Engineer: The target is a 2'-5' RNA ligase superfamily protein from Actinomycetes: MDDSPRQPQPPRLVLAPGGGEGGDAPLPGLEELPGGAGQPWGAGEPLLWHVSVTFAGPRVPRQQLHAALVRLVEAQPFPATVRYNDERAEISYWDEAEDVDDAAALGLRMWAENRRAADLPGWRAVGIEVVDRETLRARGERTPPPAALGDVRPW

The starting design is an 85-residue minibinder: MELRLRKGLTVTIWRDDDDDDDDDATYYARISDEDGDTDFRVRVNLDDGGTSLSFWVSPLEGSPLPPGTAEALVLLIRYVVRRRQ

Computed backbone of the complex, before any changes:
């Protein structure tokens, strides 16, 4: 699968997870792997936010909306899950951000920034939820899996 | 509070005086543009560590949300988060 990112440093992982995914034996060729030895100041973990943003507006035909939502998801540099009906759409994804309001701003602006390119209806943001991964775990809720291929479905 | 987003677009935000509960706050917002004013209520939940936020909009009079709504919501969220830092 070629999901070539357009940005200069999207982490295009070739499925080389640290610690030997699938294969138990550590393979040679660990040059340039980020390890504690190459980072004298320690390694920070990325802060992940689960974002669920909701847009709503006048009713539109479902076939037309579905096609627009697929174009929207395919335009994003991250996997997203969309659930919708003919007057409302909820878009969920994981985002790396420094703090909660930066994560929220991306979600709140997504519709308008992509409206013309994806041919979206003139809907407006009506809600958002942003929760970091550790808080989600503390709530006892399962961590949502990352969307694999842009999952766009009606409720 | 009054925030000017750009020429011809103003957001006025206020809240009730009963804000003993910082985890759960209701704000009211008015977006003023060339077409008039639109008022809506924003329910905000923000935990003490800034690790979760939910934000839900309810139009007060059934009017459609105006085009500046996303910009106003972003500014409100930044204001709310920064007050707690």
């Amino acid at each position: 699968m070629d999901d070539s990112p357009r940005q200069p440093q999207p982490p295009r992982l070739v499925l080389a997870p640290g610690g030997g995914e699938g294969g138990d034996a550590p393979l040679p060729g660990l040059e340039e792997l980020p390890g504690g030895a190459g980072q004298p100041w320690g390694a920070g973990e990325p802060l992940l936010w689960h974002v669920s943003v909701t847009f709503a507006g006048p009713r539109v035909p479902r076939q037309q909306l579905h096609a627009a939502l697929v174009r929207l998801v395919e335009a994003q540099p991250f996997p997203a899950t969309v659930r919708y009906n003919d007057e409302r759409a909820e878009i969920s994804y994981w985002d790396e951000a420094e703090d909660v309001d930066d994560a929220a701003a991306l979600g709140l602006r997504m519709w308008a920034e992509n409206r013309r390119a994806a041919d979206l209806p003139g809907w407006r943001a009506v809600g958002i939820e942003v929760v970091d991964r550790e808080t989600l775990r503390a709530r006892g809720e399962r961590t949502p899996p990352p969307a694999a291929l842009g999952d766009v479905r009606p409720w | 509070m009054e925030l000017r987003l750009r020429k011809g677009l103003t957001v006025t935000i206020w809240r009730d005086d009963d804000d003993d509960d910082d985890d759960d706050a209701t704000y009211y917002a008015r977006i003023s543009d060339e077409d008039g004013d639109t008022d809506f209520r924003v329910r905000v939940n923000l935990d003490d560590g800034g690790t979760s936020l939910s934000f839900w909009v309810s139009p007060l009079e059934g009017s459609p949300l105006p085009p500046g709504t996303a910009e106003a919501l972003v500014l409100l969220i930044r204001y709310v988060v920064r007050r707690r830092q």

Where do they meet?

Analyst: Binder strand 5 pairs with the target strand running from V126 to D132. Binder helix 1 lies against the target helix bearing V100, D101, A104, A105, L108 and R109, while a binder loop reaches target R124. All structures and outcomes here are computed, and none is confirmed by experiment. Each mutant is compared with the reference, the best design so far.

Engineer: In binder helix 1, L73 packs against target L108. What does L73V do?

Analyst: It ranks lower, and no reliable pose emerges. Valine is shorter and less suited to helices, so it may fail to reach L108 or support the helix.

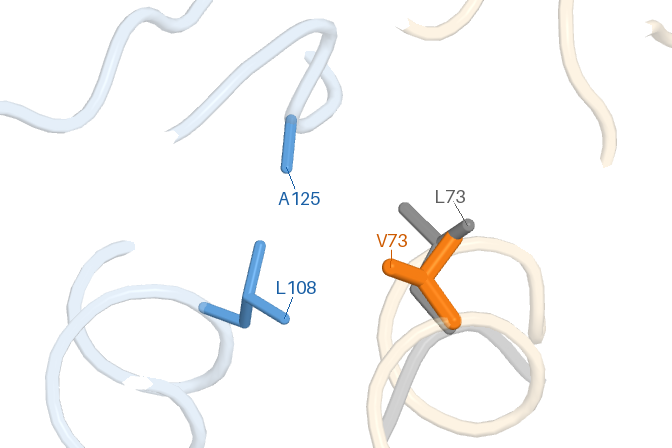
L73V beside target L108 and A125, with the old side chain gray, the new one orange and target residues blue. Here and below, any dashes link polar atoms that lie close in one sampled model; the text follows the consensus of the predictions, so the two can differ.

Engineer: On binder strand 5, S52 touches target V131 and hydrogen bonds to R139. How about S52A?

Analyst: That is a predicted gain, and the mutant becomes the reference. The pose shifts, and alanine keeps the V131 contact without the hydrogen bond. A small nonpolar group may suit that valine better than a hydroxyl does.

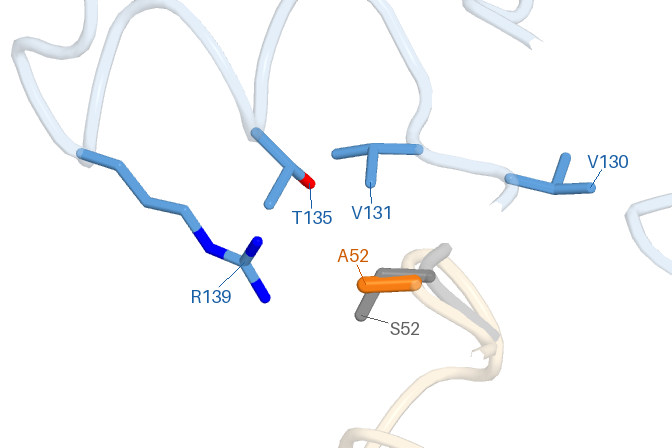
S52A with target V130, V131, T135 and R139.

Engineer: Further along the strand, S54 rests on target E129. What happens with S54R?

Analyst: Predicted affinity falls. Arginine forms a salt bridge with E129 but also approaches the target's positive R139. The pose moves, and although binder F55 gains packing on target I128, binder W56 loses V126 and G127. Repulsion and lost packing probably outweigh the new charge pair.

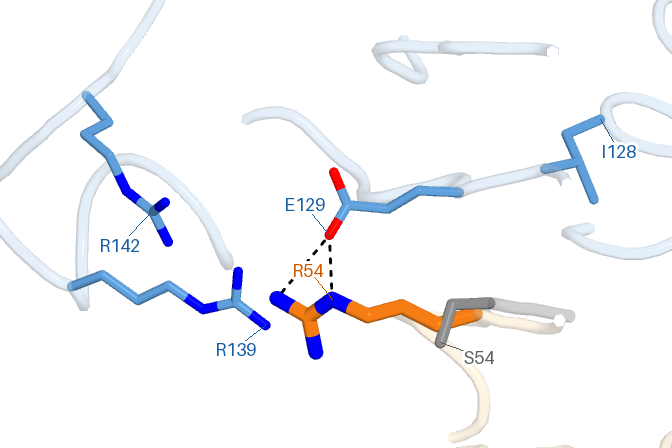
S54R with target I128, E129, R139 and R142.

Engineer: Binder loop residue G50 only grazes target W49 and V100. And G50P?

Analyst: A large predicted loss, with no dependable pose. Glycine allows backbone angles that proline forbids, and the loop may need them to lead into the pairing strand.

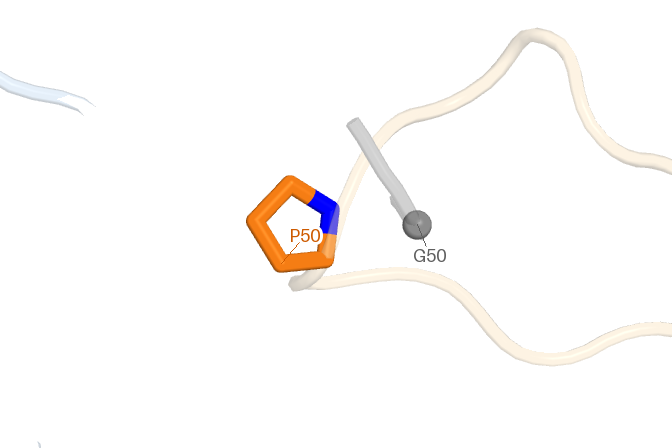
G50P, with no target residue close enough to be drawn.

Engineer: In the same loop, D47 brushes target T135. How does D47Y fare?

Analyst: It ranks lower. Tyrosine makes only glancing contact with target R139, and in the shifted pose binder W56 loses target V126. The ring seems to add little to offset that disturbance.

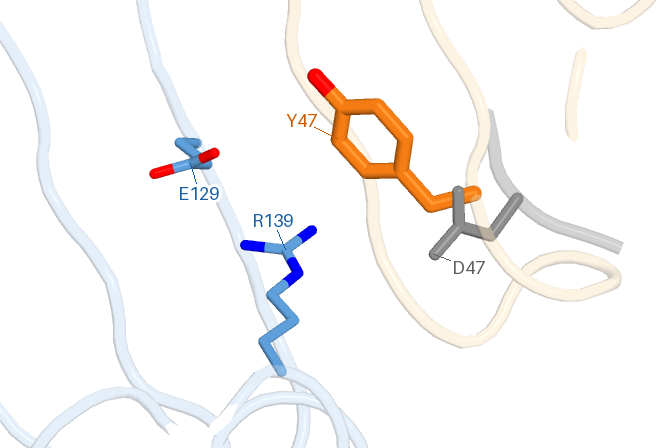
D47Y with target E129 and R139.

Engineer: Binder L53 packs on target V100 and pairs with the backbone of V130. What about L53F?

Analyst: It is computed to be unfavorable. Both contacts survive, but others go: binder W56 with target V126, binder L65's hydrogen bond to R124, and binder R78's salt bridge to D102. The ring may be too bulky here, straining the fit elsewhere.

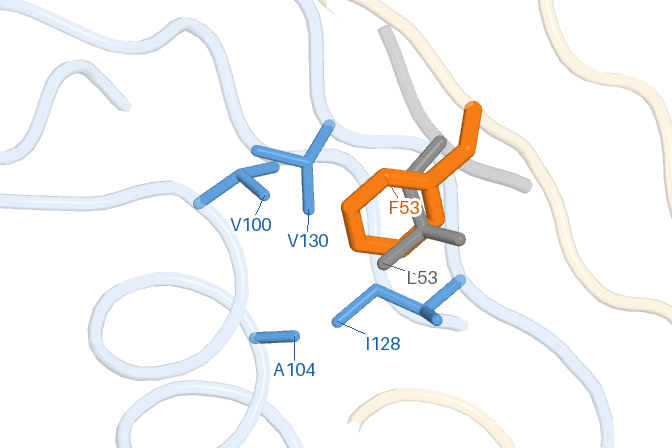
L53F with target V100, A104, I128 and V130.

Engineer: E71, in binder helix 1, has no consistent partner in this reference. What comes of E71L?

Analyst: A predicted loss. Leucine packs on target L27 and L30, outside the main site. Those contacts don't explain the result, though removing a negative charge from the helix facing target R109 might contribute.

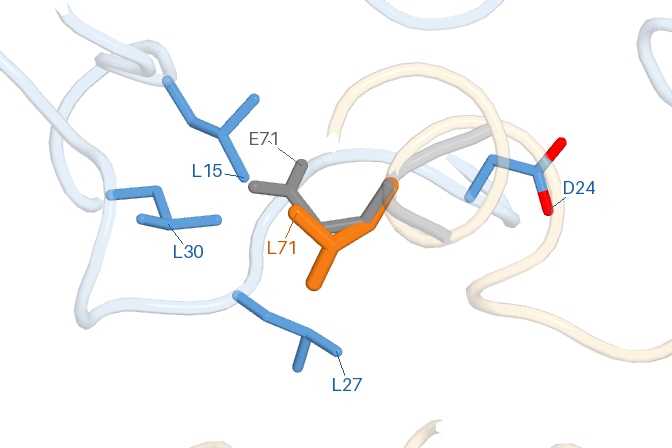
E71L with target L15, D24, L27 and L30.

Engineer: In this reference, binder F55 engages target I128 through backbone hydrogen bonding. What does F55M do?

Analyst: Predicted affinity rises sharply, and this mutant is the new reference. Methionine keeps the backbone pairing and packs on target L108 and I128, while binder W56 gains contact with E129. A flexible hydrophobic chain probably fits between the target's helix and strand better than a rigid ring.

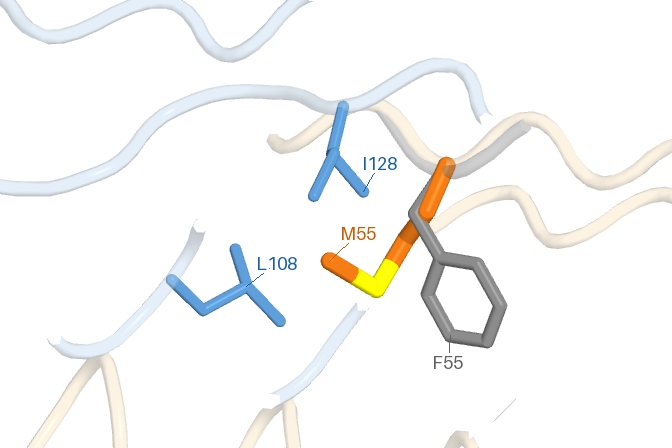
F55M with target L108 and I128.

Engineer: Binder R78 packs on target D101 and forms salt bridges with D101 and D102, close to the like charge of R109. How about R78A?

Analyst: The ranking is essentially unchanged, so the reference stays. Alanine hardly reaches D101, and binder I77 loses target A104. The salt bridges appear dispensable, perhaps because repulsion from R109 offsets them.

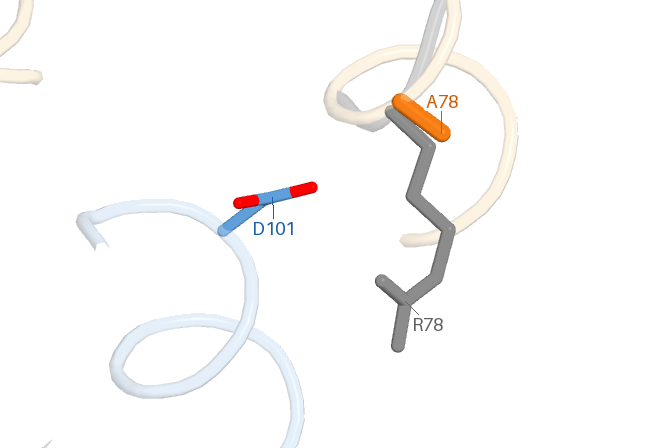
R78A with target D101.

Engineer: T69, in binder helix 1, lightly touches target A125. And T69Y?

Analyst: It ranks about level and is not kept. Tyrosine packs on target R124 and A125 and hydrogen bonds to the A125 backbone. As the pose shifts, binder S63 picks up R124 and binder V81 picks up V100, but binder L65, P66 and P67 lose interactions with R124. It looks like an even trade.

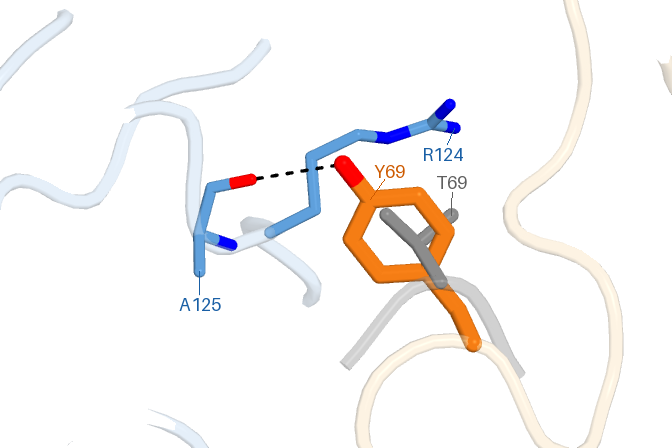
T69Y with target R124 and A125.

Engineer: Binder L65 packs against target R124 and hydrogen bonds to it through the backbone. What happens with L65K?

Analyst: The substitution is computed to be unfavorable. The hydrogen bond remains, but the pose moves and both this side chain and binder P67 stop packing on R124. Leucine can lie along arginine's hydrocarbon stem, whereas lysine likely brings charge repulsion.

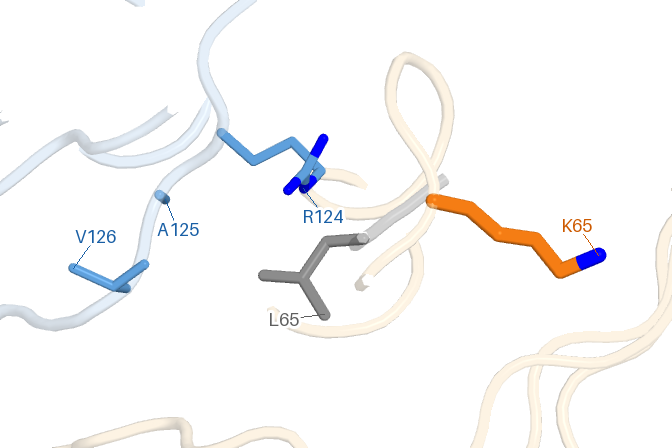
L65K with target R124, A125 and V126.

Engineer: On binder strand 4, L46 makes only marginal contact with target V100. How does L46F fare?

Analyst: It ranks far lower. The binder takes a different pose, with no persistent target contact from the phenylalanine. So slight an original contact cannot explain this; the ring may upset the binder's own packing.

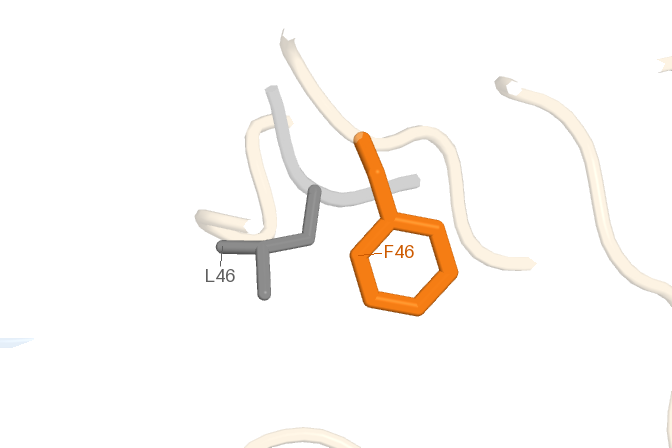
L46F, with no target residue close enough to be drawn.

Engineer: Back at binder R78, with its salt bridges to target D101 and D102, what about R78K?

Analyst: Predicted affinity holds roughly steady, and arginine stays. The pose shifts and lysine merely skims D101. As with alanine, losing the bridges seems to cost little.

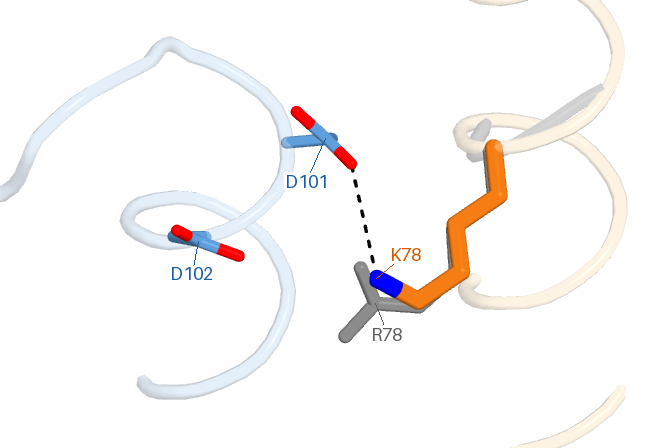
R78K with target D101 and D102.

Engineer: And R78E, reversing the charge that faces those target aspartates?

Analyst: That brings a large predicted loss and no credible pose. Since alanine and lysine are tolerated, the likely cause is repulsion between glutamate and the acidic pair.

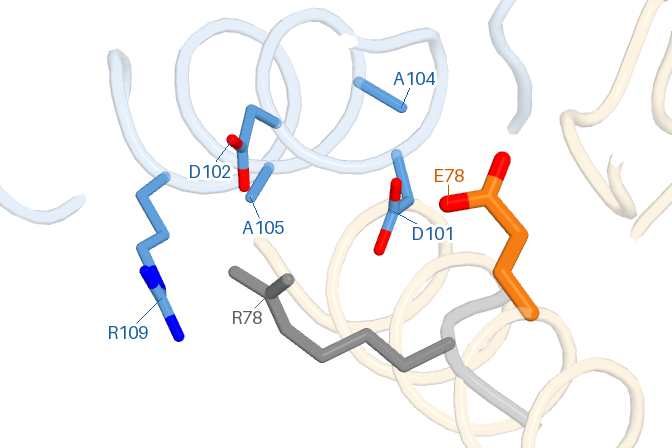
R78E with target D101, D102, A104, A105 and R109.

Engineer: In the current reference, binder E71 forms a salt bridge with target R109. What does E71D do?

Analyst: There is no appreciable predicted change, and glutamate is retained. Aspartate makes the same bridge, suggesting that charge matters more than length here.

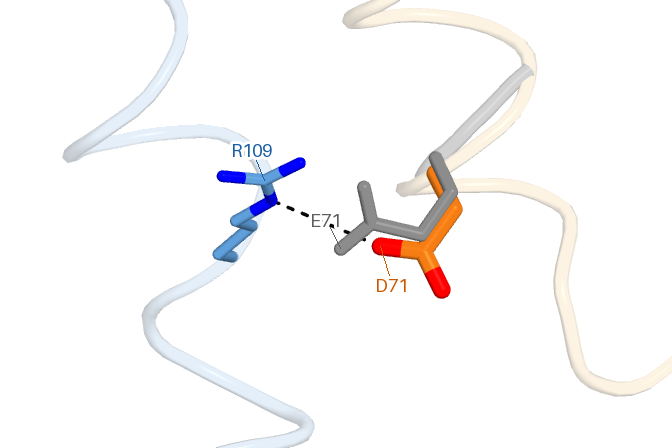
E71D with target R109.

Engineer: Binder V81 sits against target D101. How about V81M?

Analyst: It ranks much the same, leaving the reference in place. Methionine reaches target V100 as well as D101, but binder M55, L73 and I77 lose packing on target L108, A125 and A104, respectively. The added contact may be cancelled by a looser fit nearby.

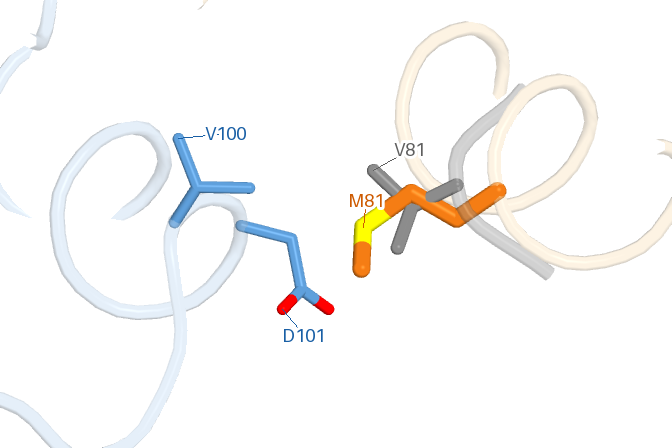
V81M with target V100 and D101.

Engineer: Binder V74 packs on target A105, L108 and R109. What comes of V74I?

Analyst: It is computed to be about neutral and is not carried forward. Isoleucine touches the same residues, while binder I77 loses packing on target A104 and binder R78 on D101. The extra carbon seems tolerated without improving the fit.

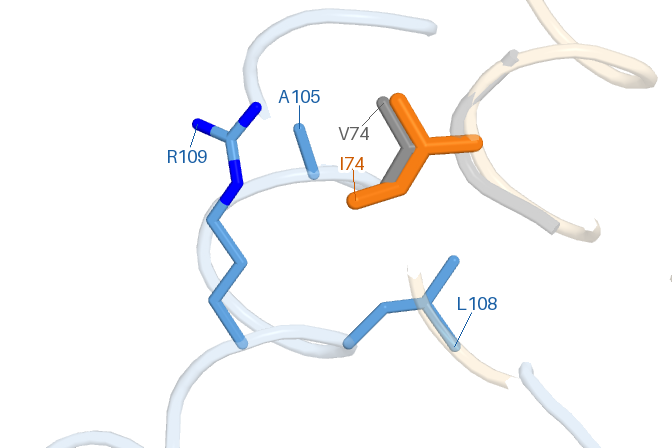
V74I with target A105, L108 and R109.

Engineer: Which design is best overall?

Analyst: The one carrying S52A and F55M, which ranks far above the start and has a confidently predicted interface: MELRLRKGLTVTIWRDDDDDDDDDATYYARISDEDGDTDFRVRVNLDDGGTALSMWVSPLEGSPLPPGTAEALVLLIRYVVRRRQ

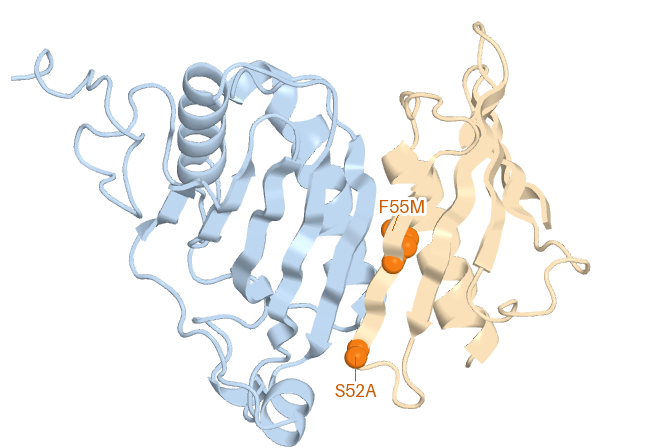
The final complex, with the target pale blue, the binder pale orange and the side chains changed from the start as orange spheres.

Engineer: What does this target want from a binder?

Analyst: The predictions favor a paired strand backed by closely fitted hydrophobic side chains. Binder T51, L53, M55 and V57 hydrogen bond to the backbone of target D132, V130, I128 and V126, and binder W56 lies across that strand. Alanine is preferred to serine at binder position 52, leucine to phenylalanine at 53, and above all methionine to phenylalanine at 55, where it reaches target L108 and I128.

On the binder helix, L73, V74, I77 and V81 cover the target helix. Position 73 favors leucine over valine, while 74 and 81 tolerate somewhat larger nonpolar residues. Either acidic residue suits 71, opposite target R109, and 78 accepts arginine, lysine or alanine. In the binder loop, leucine at 65 supplies packing on target R124.

The predictions argue against a negative charge facing target D101 and D102, and against positive charges at binder 54 or 65, near target arginines. They also disfavor proline in place of binder G50 and aromatic rings at 46 or 47, although these positions scarcely contact the target.